Scientist: A tryptophan stands out at this site, on a loop just past a helix. It belongs to a bacterial polymerase nucleotidyl transferase domain-containing protein, and the binder is a helical miniprotein of 78 residues.

Target: MASPGSETEKIITRYCEQLKKMGIVVEQTILFGSHARREAREGSDIDLVIVSSAFKDMSTRERLELLGIAAARLWQPIEALGYTPEESAHVEPATFLENIMQTGIPMG

Starting binder: MTKEERIAVKLALRFAKIWFADPDFPRDRAERDRNIIYETAKDDPDAQELLRKLFPIIFERWEEYVAEEKAKRKKKKQ

Predicted starting complex, target first:
Amino acid sequence: MASPGSETEKIITRYCEQLKKMGIVVEQTILFGSHARREAREGSDIDLVIVSSAFKDMSTRERLELLGIAAARLWQPIEALGYTPEESAHVEPATFLENIMQTGIPMG
Amino acid sequence: MTKEERIAVKLALRFAKIWFADPDFPRDRAERDRNIIYETAKDDPDAQELLRKLFPIIFERWEEYVAEEKAKRKKKKQ
Repeated sequence: MASPGSETEKIITRYCEQLKKMGIVVEQTILFGSHARREAREGSDIDLVIVSSAFKDMSTRERLELLGIAAARLWQPIEALGYTPEESAHVEPATFLENIMQTGIPMG
Repeated sequence: MTKEERIAVKLALRFAKIWFADPDFPRDRAERDRNIIYETAKDDPDAQELLRKLFPIIFERWEEYVAEEKAKRKKKKQ
């Protein structure tokens, strides 16, 4: 499995710090997509799963909006999905999330 | 298109996808999201100019879509 570049790791670290400022303490980060496969080109999206207990009382729309605001504040092409620890632990078979959890790169 | 302009387009379109996914998405929240992007881009004149052309188009198309979706709901209730 390919490893992300050091610049991508720095961007993800800043993203998690931004999320923390917004009330989202990141408990786990999983990189997927082209960066995880080392197929990324200049301008490729950074695809992340963010696991946080703070998402518990948030709808899918609220999570995507908050995660998008964080990406905008850093001016980075980050496409993030948010799940609670319970949701990430109880993944239904043959779903997109299952594939990400099995094949993605844990970043912290 | 510059790297900064490409990022601007990607961010704008991601928010548009969120807004289009829910016909009941509050207009004031969409405007807040747009304004955050404008504020973040303020130091890049080319990205700023592109966004100021792009967002009005996005909002116009979104308003048309919302009107169509609400009309469909009214017909189904009748």

What surrounds that tryptophan?

Colleague: The target's W75 is flanked by the binder's first two helices. These also run along the target helix bearing R61, L64, E65, G68, I69, A72 and R73. All structures here are computer models, and each effect on binding is predicted by scoring them, not measured.

Scientist: The binder's D33, in helix 2, lies against the target's E65. What does the mutation D33N do?

Colleague: Predicted binding is stronger, and this mutant becomes the parent. N33 hydrogen-bonds to E65, although the binder's R32 loses its salt bridge there. The gain probably comes from replacing a repelling negative charge with a neutral hydrogen-bond donor of similar size.

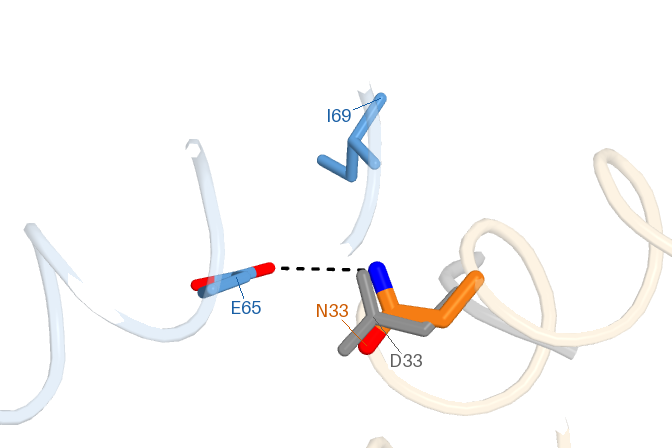
D33N beside the target's E65 and I69, with the old side chain gray, the new one orange and target residues blue. Here and below, any dashes link polar atoms that lie close in one sampled model; the text follows the consensus of the predictions, so the two can differ.

Scientist: In helix 1, I18 touches the target's R61, L64 and E65. How does I18A fare?

Colleague: It is inferior by the score, so I18 stays. Alanine still meets L64 and E65 but no longer reaches R61. The binder's A21 picks up that contact, yet a methyl group likely covers this patch less well than isoleucine.

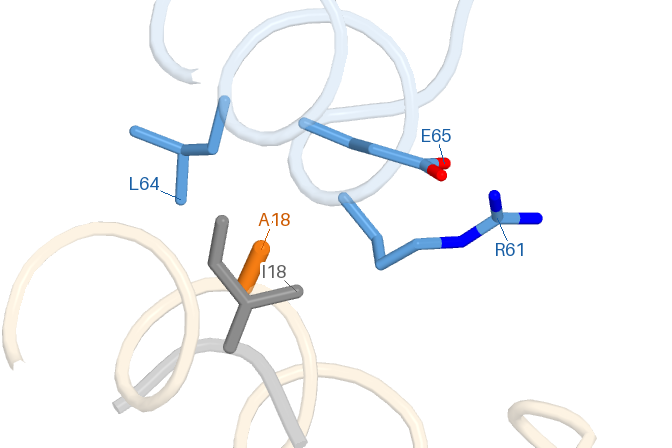
I18A with the target's R61, L64 and E65.

Scientist: What about T40V, where the helix 2 threonine rests against the target's W75?

Colleague: That is predicted to be harmful, and we keep threonine. Valine touches W75 too, so the contacts don't explain the drop. The two have nearly the same shape, which suggests the hydroxyl is useful.

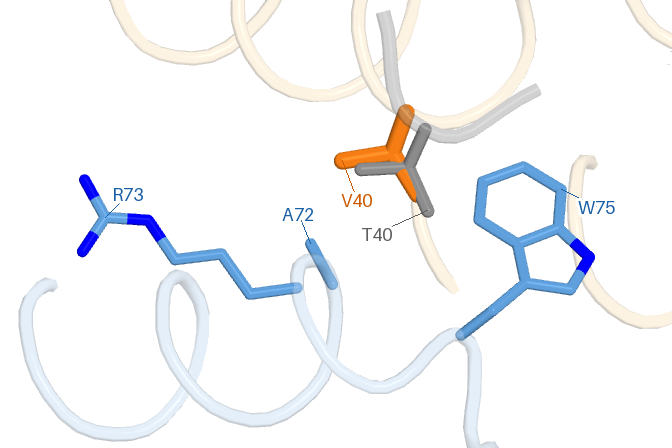
T40V near the target's A72, R73 and W75.

Scientist: Take F25Y/N33S. The binder's loop residue F25 leans on the target's R61 and E65, and N33 has its hydrogen bond to E65.

Colleague: This mutant is expected to be a much weaker binder, and the parent stands. Y25 keeps both contacts and adds a hydrogen bond to E65, while S33 only grazes E65 and I69. Serine may be too short to replace asparagine, but either mutation could be responsible.

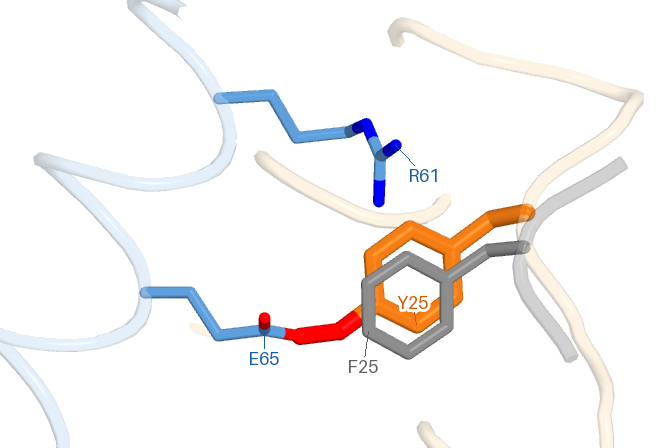
F25Y alongside the target's R61 and E65.

Scientist: R14, in helix 1, hydrogen-bonds to the backbone of the target's I78 and lies against E79. And with R14N?

Colleague: The mutant is superior by the score and takes over as parent. N14 keeps the backbone bond. The binder's K10 gives up its bond to the target's G43 backbone, but now touches P77 and forms a salt bridge with E79. A smaller neighbor may leave the lysine room to reach that acid.

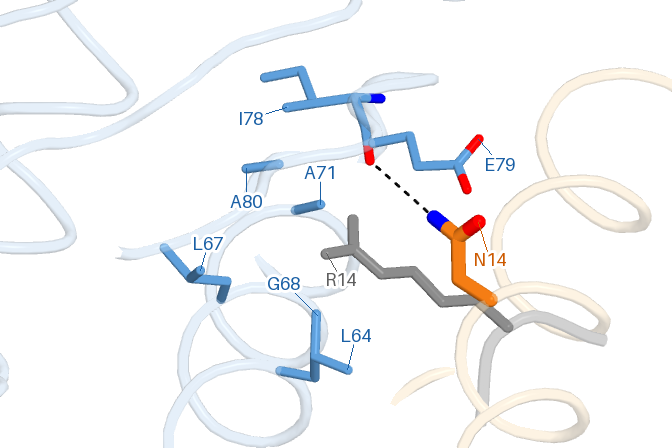
R14N among the target's L64, L67, G68, A71, I78, E79 and A80.

Scientist: A8 in helix 1 and I37 in helix 2 both contact the target's W75. What happens with A8G/I37L?

Colleague: Predicted binding is stronger, so both mutations join D33N and R14N in the parent. G8 hardly meets W75, while L37 touches both W75 and A72. The binder's F15 and I36 also reach A72, and E4 gains a backbone hydrogen bond with W75, though the K10 contact with P77 and the N14 bond to I78 go. The helices may settle more snugly around A72, but neither mutation can be credited alone.

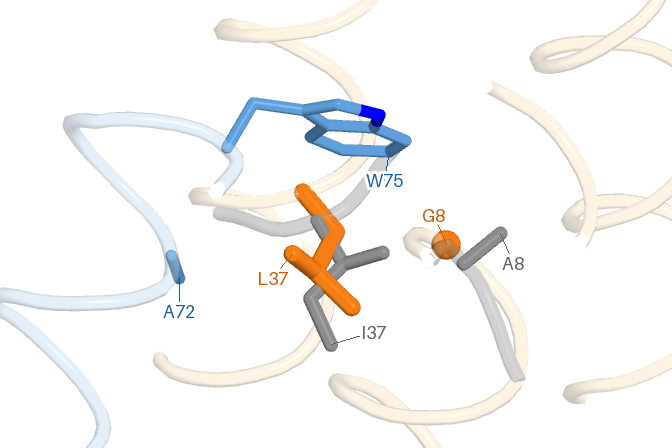
A8G/I37L around the target's A72 and W75.

Scientist: How about K17R/L37P? The binder's K17 only brushes the target's E79, and L37 sits against A72 and W75.

Colleague: The pair is predicted to be harmful and is dropped. R17 makes a salt bridge with E79, but P37 has little contact with A72 or W75, and the E4 backbone bond disappears. Proline lacks a backbone NH and tends to distort helices, which may outweigh the new bridge.

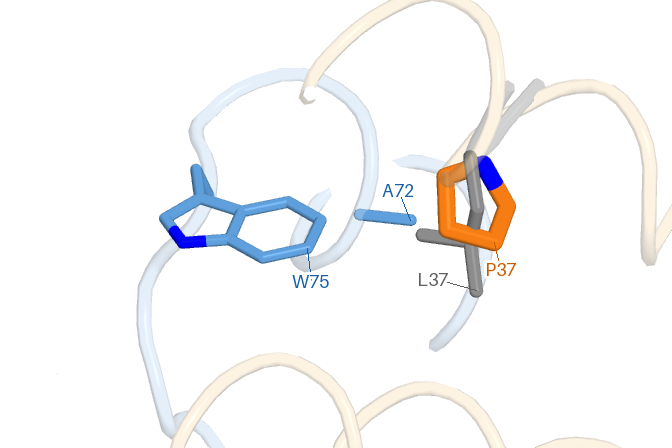
L37P next to the target's A72 and W75.

Scientist: F15, in helix 1, covers the target's G68, I69 and A72, and F25 now touches E65. What does F15L/F25L give?

Colleague: Much weaker predicted binding, so both phenylalanines remain. L15 holds only I69, L25 shifts to R61, and the binder's I36 loses A72. Glycine and alanine leave a shallow patch on the target helix that a broad ring plausibly covers better, though F25L may share the blame.

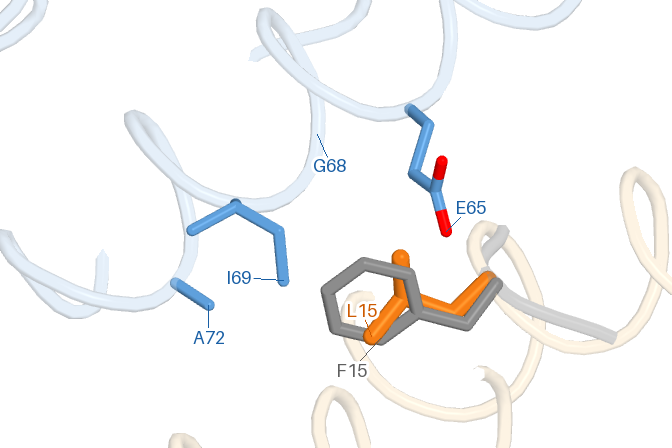
F15L with the target's E65, G68, I69 and A72.

Scientist: Near the start of helix 1, E4 has that backbone hydrogen bond with the target's W75. Does E4V matter?

Colleague: It is predicted to be harmless, with no real gain, so the parent keeps E4. Valine preserves the bond and also leans on W75. The bond apparently doesn't need glutamate, and extra nonpolar contact here seems to add little.

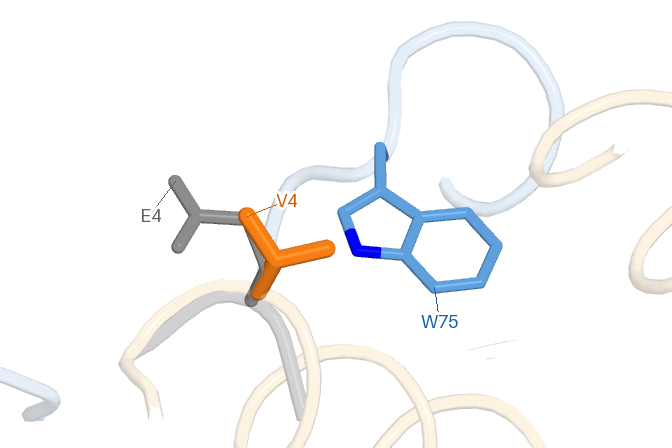
E4V beside the target's W75.

Scientist: Consider I7L/L37M. The binder's I7 spans the target's W75, Q76 and P77, while L37 meets A72 and W75.

Colleague: That mutant is far inferior by the score, and we leave it. L7 misses Q76, M37 retains only W75, and I36 comes away from A72. Both replacements are hydrophobic, so shape probably matters around the tryptophan, although their separate costs are unknown.

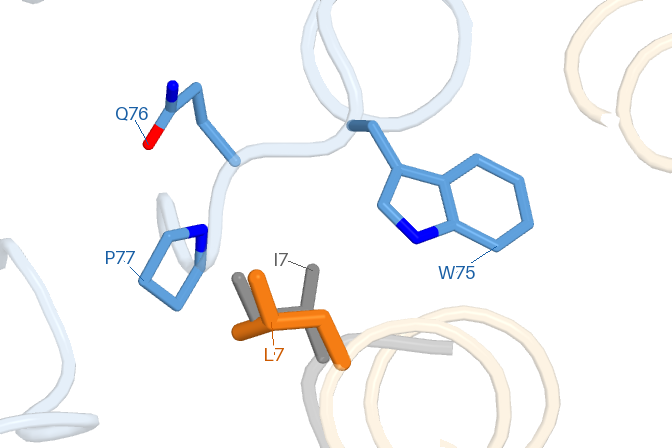
I7L against the target's W75, Q76 and P77.

Scientist: And L37A by itself, at that same spot against A72 and W75?

Colleague: It is expected to be a much weaker binder, so leucine stays. A37 scarcely reaches W75, and both it and I36 are out of contact with A72. This isolates position 37. Alanine suits a helix well, so the likely cause is a gap where leucine filled the space between those target residues.

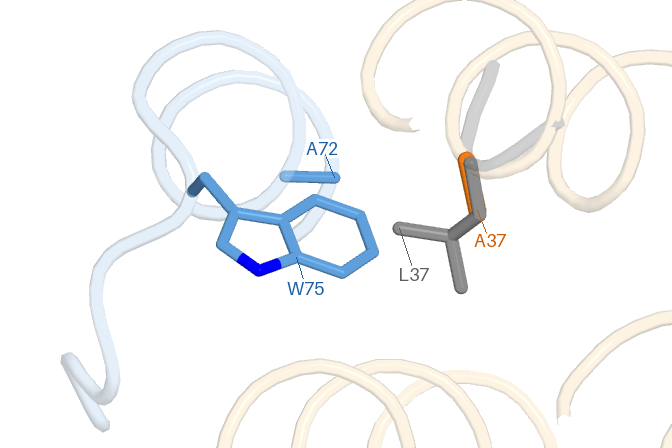
L37A near the target's A72 and W75.

Scientist: What of F15L/N33D, changing the ring over the target's G68, I69 and A72 and the amide bonded to E65?

Colleague: Predicted binding is far weaker, and neither is kept. L15 touches only I69, and D33, while contacting E65 and I69, puts a negative charge back beside E65. The binder's N14 gains a hydrogen bond to E79, but lost coverage and renewed repulsion probably dominate.

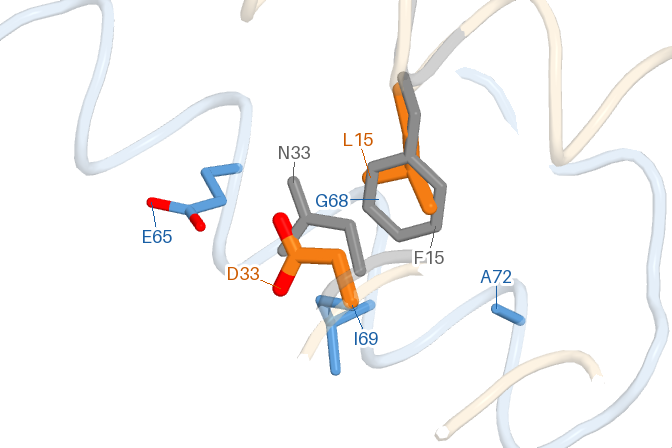
F15L/N33D with the target's E65, G68, I69 and A72.

Scientist: In this parent, T40 touches the target's R73 and W75 and hydrogen-bonds to the A72 backbone. Suppose F15L/T40M replaces it along with the ring over G68, I69 and A72.

Colleague: The combination is predicted to be very harmful, leaving the parent unchanged. M40 keeps R73 and W75 but has no hydroxyl for the bond. L15 meets G68 and I69, while both it and I36 miss A72. Loosening around A72 is a plausible cause, with either mutation contributing.

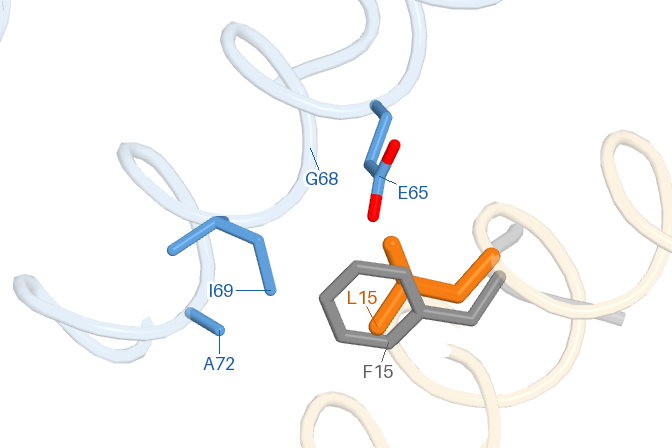
F15L by the target's E65, G68, I69 and A72.

Scientist: The binder's N14 now rests on the target's E79, and A21, in helix 1, has no lasting contact. How does N14Q/A21Q compare?

Colleague: It is about level by the score, so the parent carries on. Q14 hydrogen-bonds to the I78 backbone, and Q21 just skims L64. Either neutral amide seems acceptable at 14, and position 21 probably lies too far out to add much.

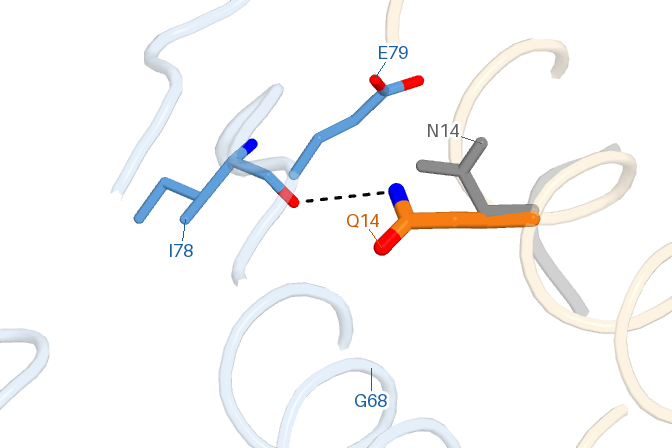
N14Q near the target's G68, I78 and E79.

Scientist: The binder's loop residue D22 contacts the target's R61, and L37 lies on A72 and W75. What comes of D22Q/L37N?

Colleague: This is expected to be a far weaker binder and is set aside. The prediction cannot place it reliably on the target, so its contacts are uncertain. Putting a polar amide in leucine's nonpolar niche could be costly, as could removing the negative charge near R61.

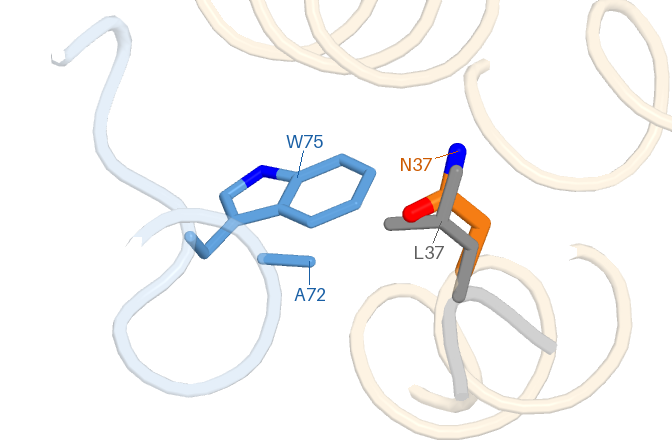
L37N with the target's A72 and W75.

Scientist: And F15L/A21S? That pairs the residue covering G68, I69 and A72 with one that makes no regular target contact.

Colleague: The mutant is far inferior by the score and isn't adopted. S21 stays clear of the target. L15 retains G68 and I69, but it and I36 lose A72. That points toward the missing ring, although serine could also destabilize the helix.

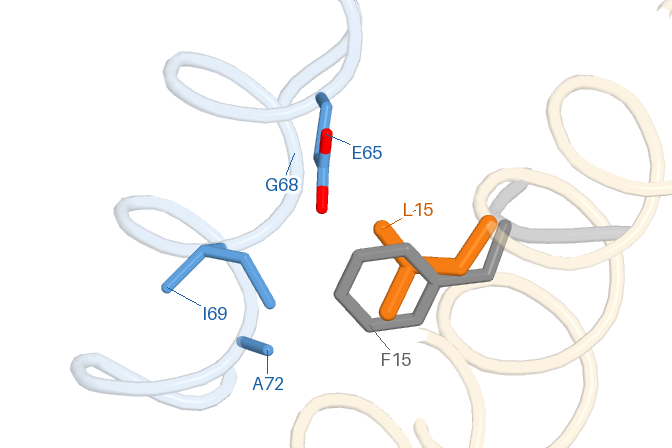
F15L over the target's E65, G68, I69 and A72.

Scientist: What does F15L/I18V do, with F15 on the target's G68, I69 and A72, and I18 now on L64 and E65?

Colleague: Predicted binding is weaker, so the parent holds. V18 touches L64 and E65 and adds R61, but L15 and I36 again lose A72. Valine's contacts may soften the loss. F15L never appears alone, yet every mutant carrying it fares worse and lacks those A72 contacts.

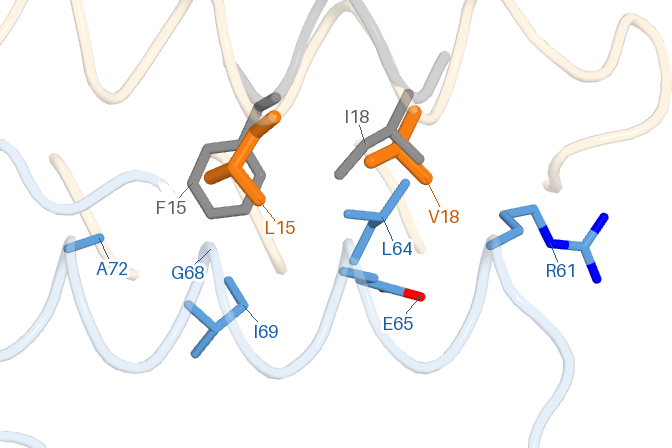
F15L/I18V along the target's R61, L64, E65, G68, I69 and A72.

Scientist: Which design comes out best overall?

Colleague: The one carrying A8G/R14N/D33N/I37L. It is expected to be a much stronger binder than the start, and its interface is predicted with confidence.

Final binder: MTKEERIGVKLALNFAKIWFADPDFPRDRAERNRNILYETAKDDPDAQELLRKLFPIIFERWEEYVAEEKAKRKKKKQ

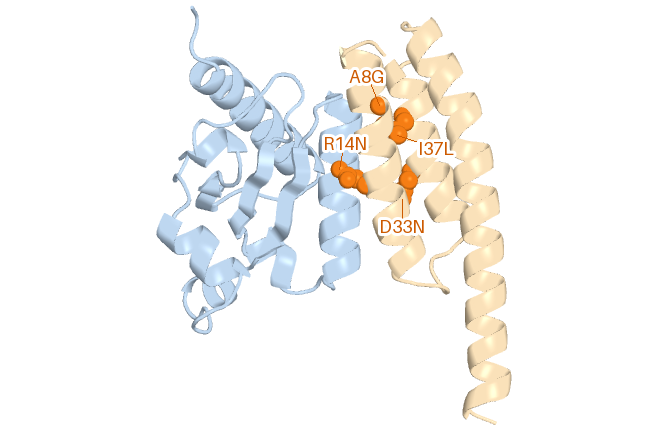
The whole final complex, with the target pale blue, the binder pale orange and the side chains that differ from the start as orange spheres.

Scientist: So what does this target want from a binder?

Colleague: The predictions favor a close nonpolar fit around its W75 and A72, supplied by the binder's I7, L11, I36 and especially L37. They favor a broad ring at 15 over G68, I69 and A72, a sizeable hydrophobic residue at 18 against L64, and threonine at 40, able to bond to the A72 backbone. Toward the target's acids, they favor asparagine at 33 for E65 and a neutral amide at 14, with K10 bridging to D45 and E79.

They argue against a negative charge beside E65, alanine at 18 or 37, and valine at 40. On evidence from paired mutations only, they also disfavor leucine at 15 and proline, methionine or asparagine at 37.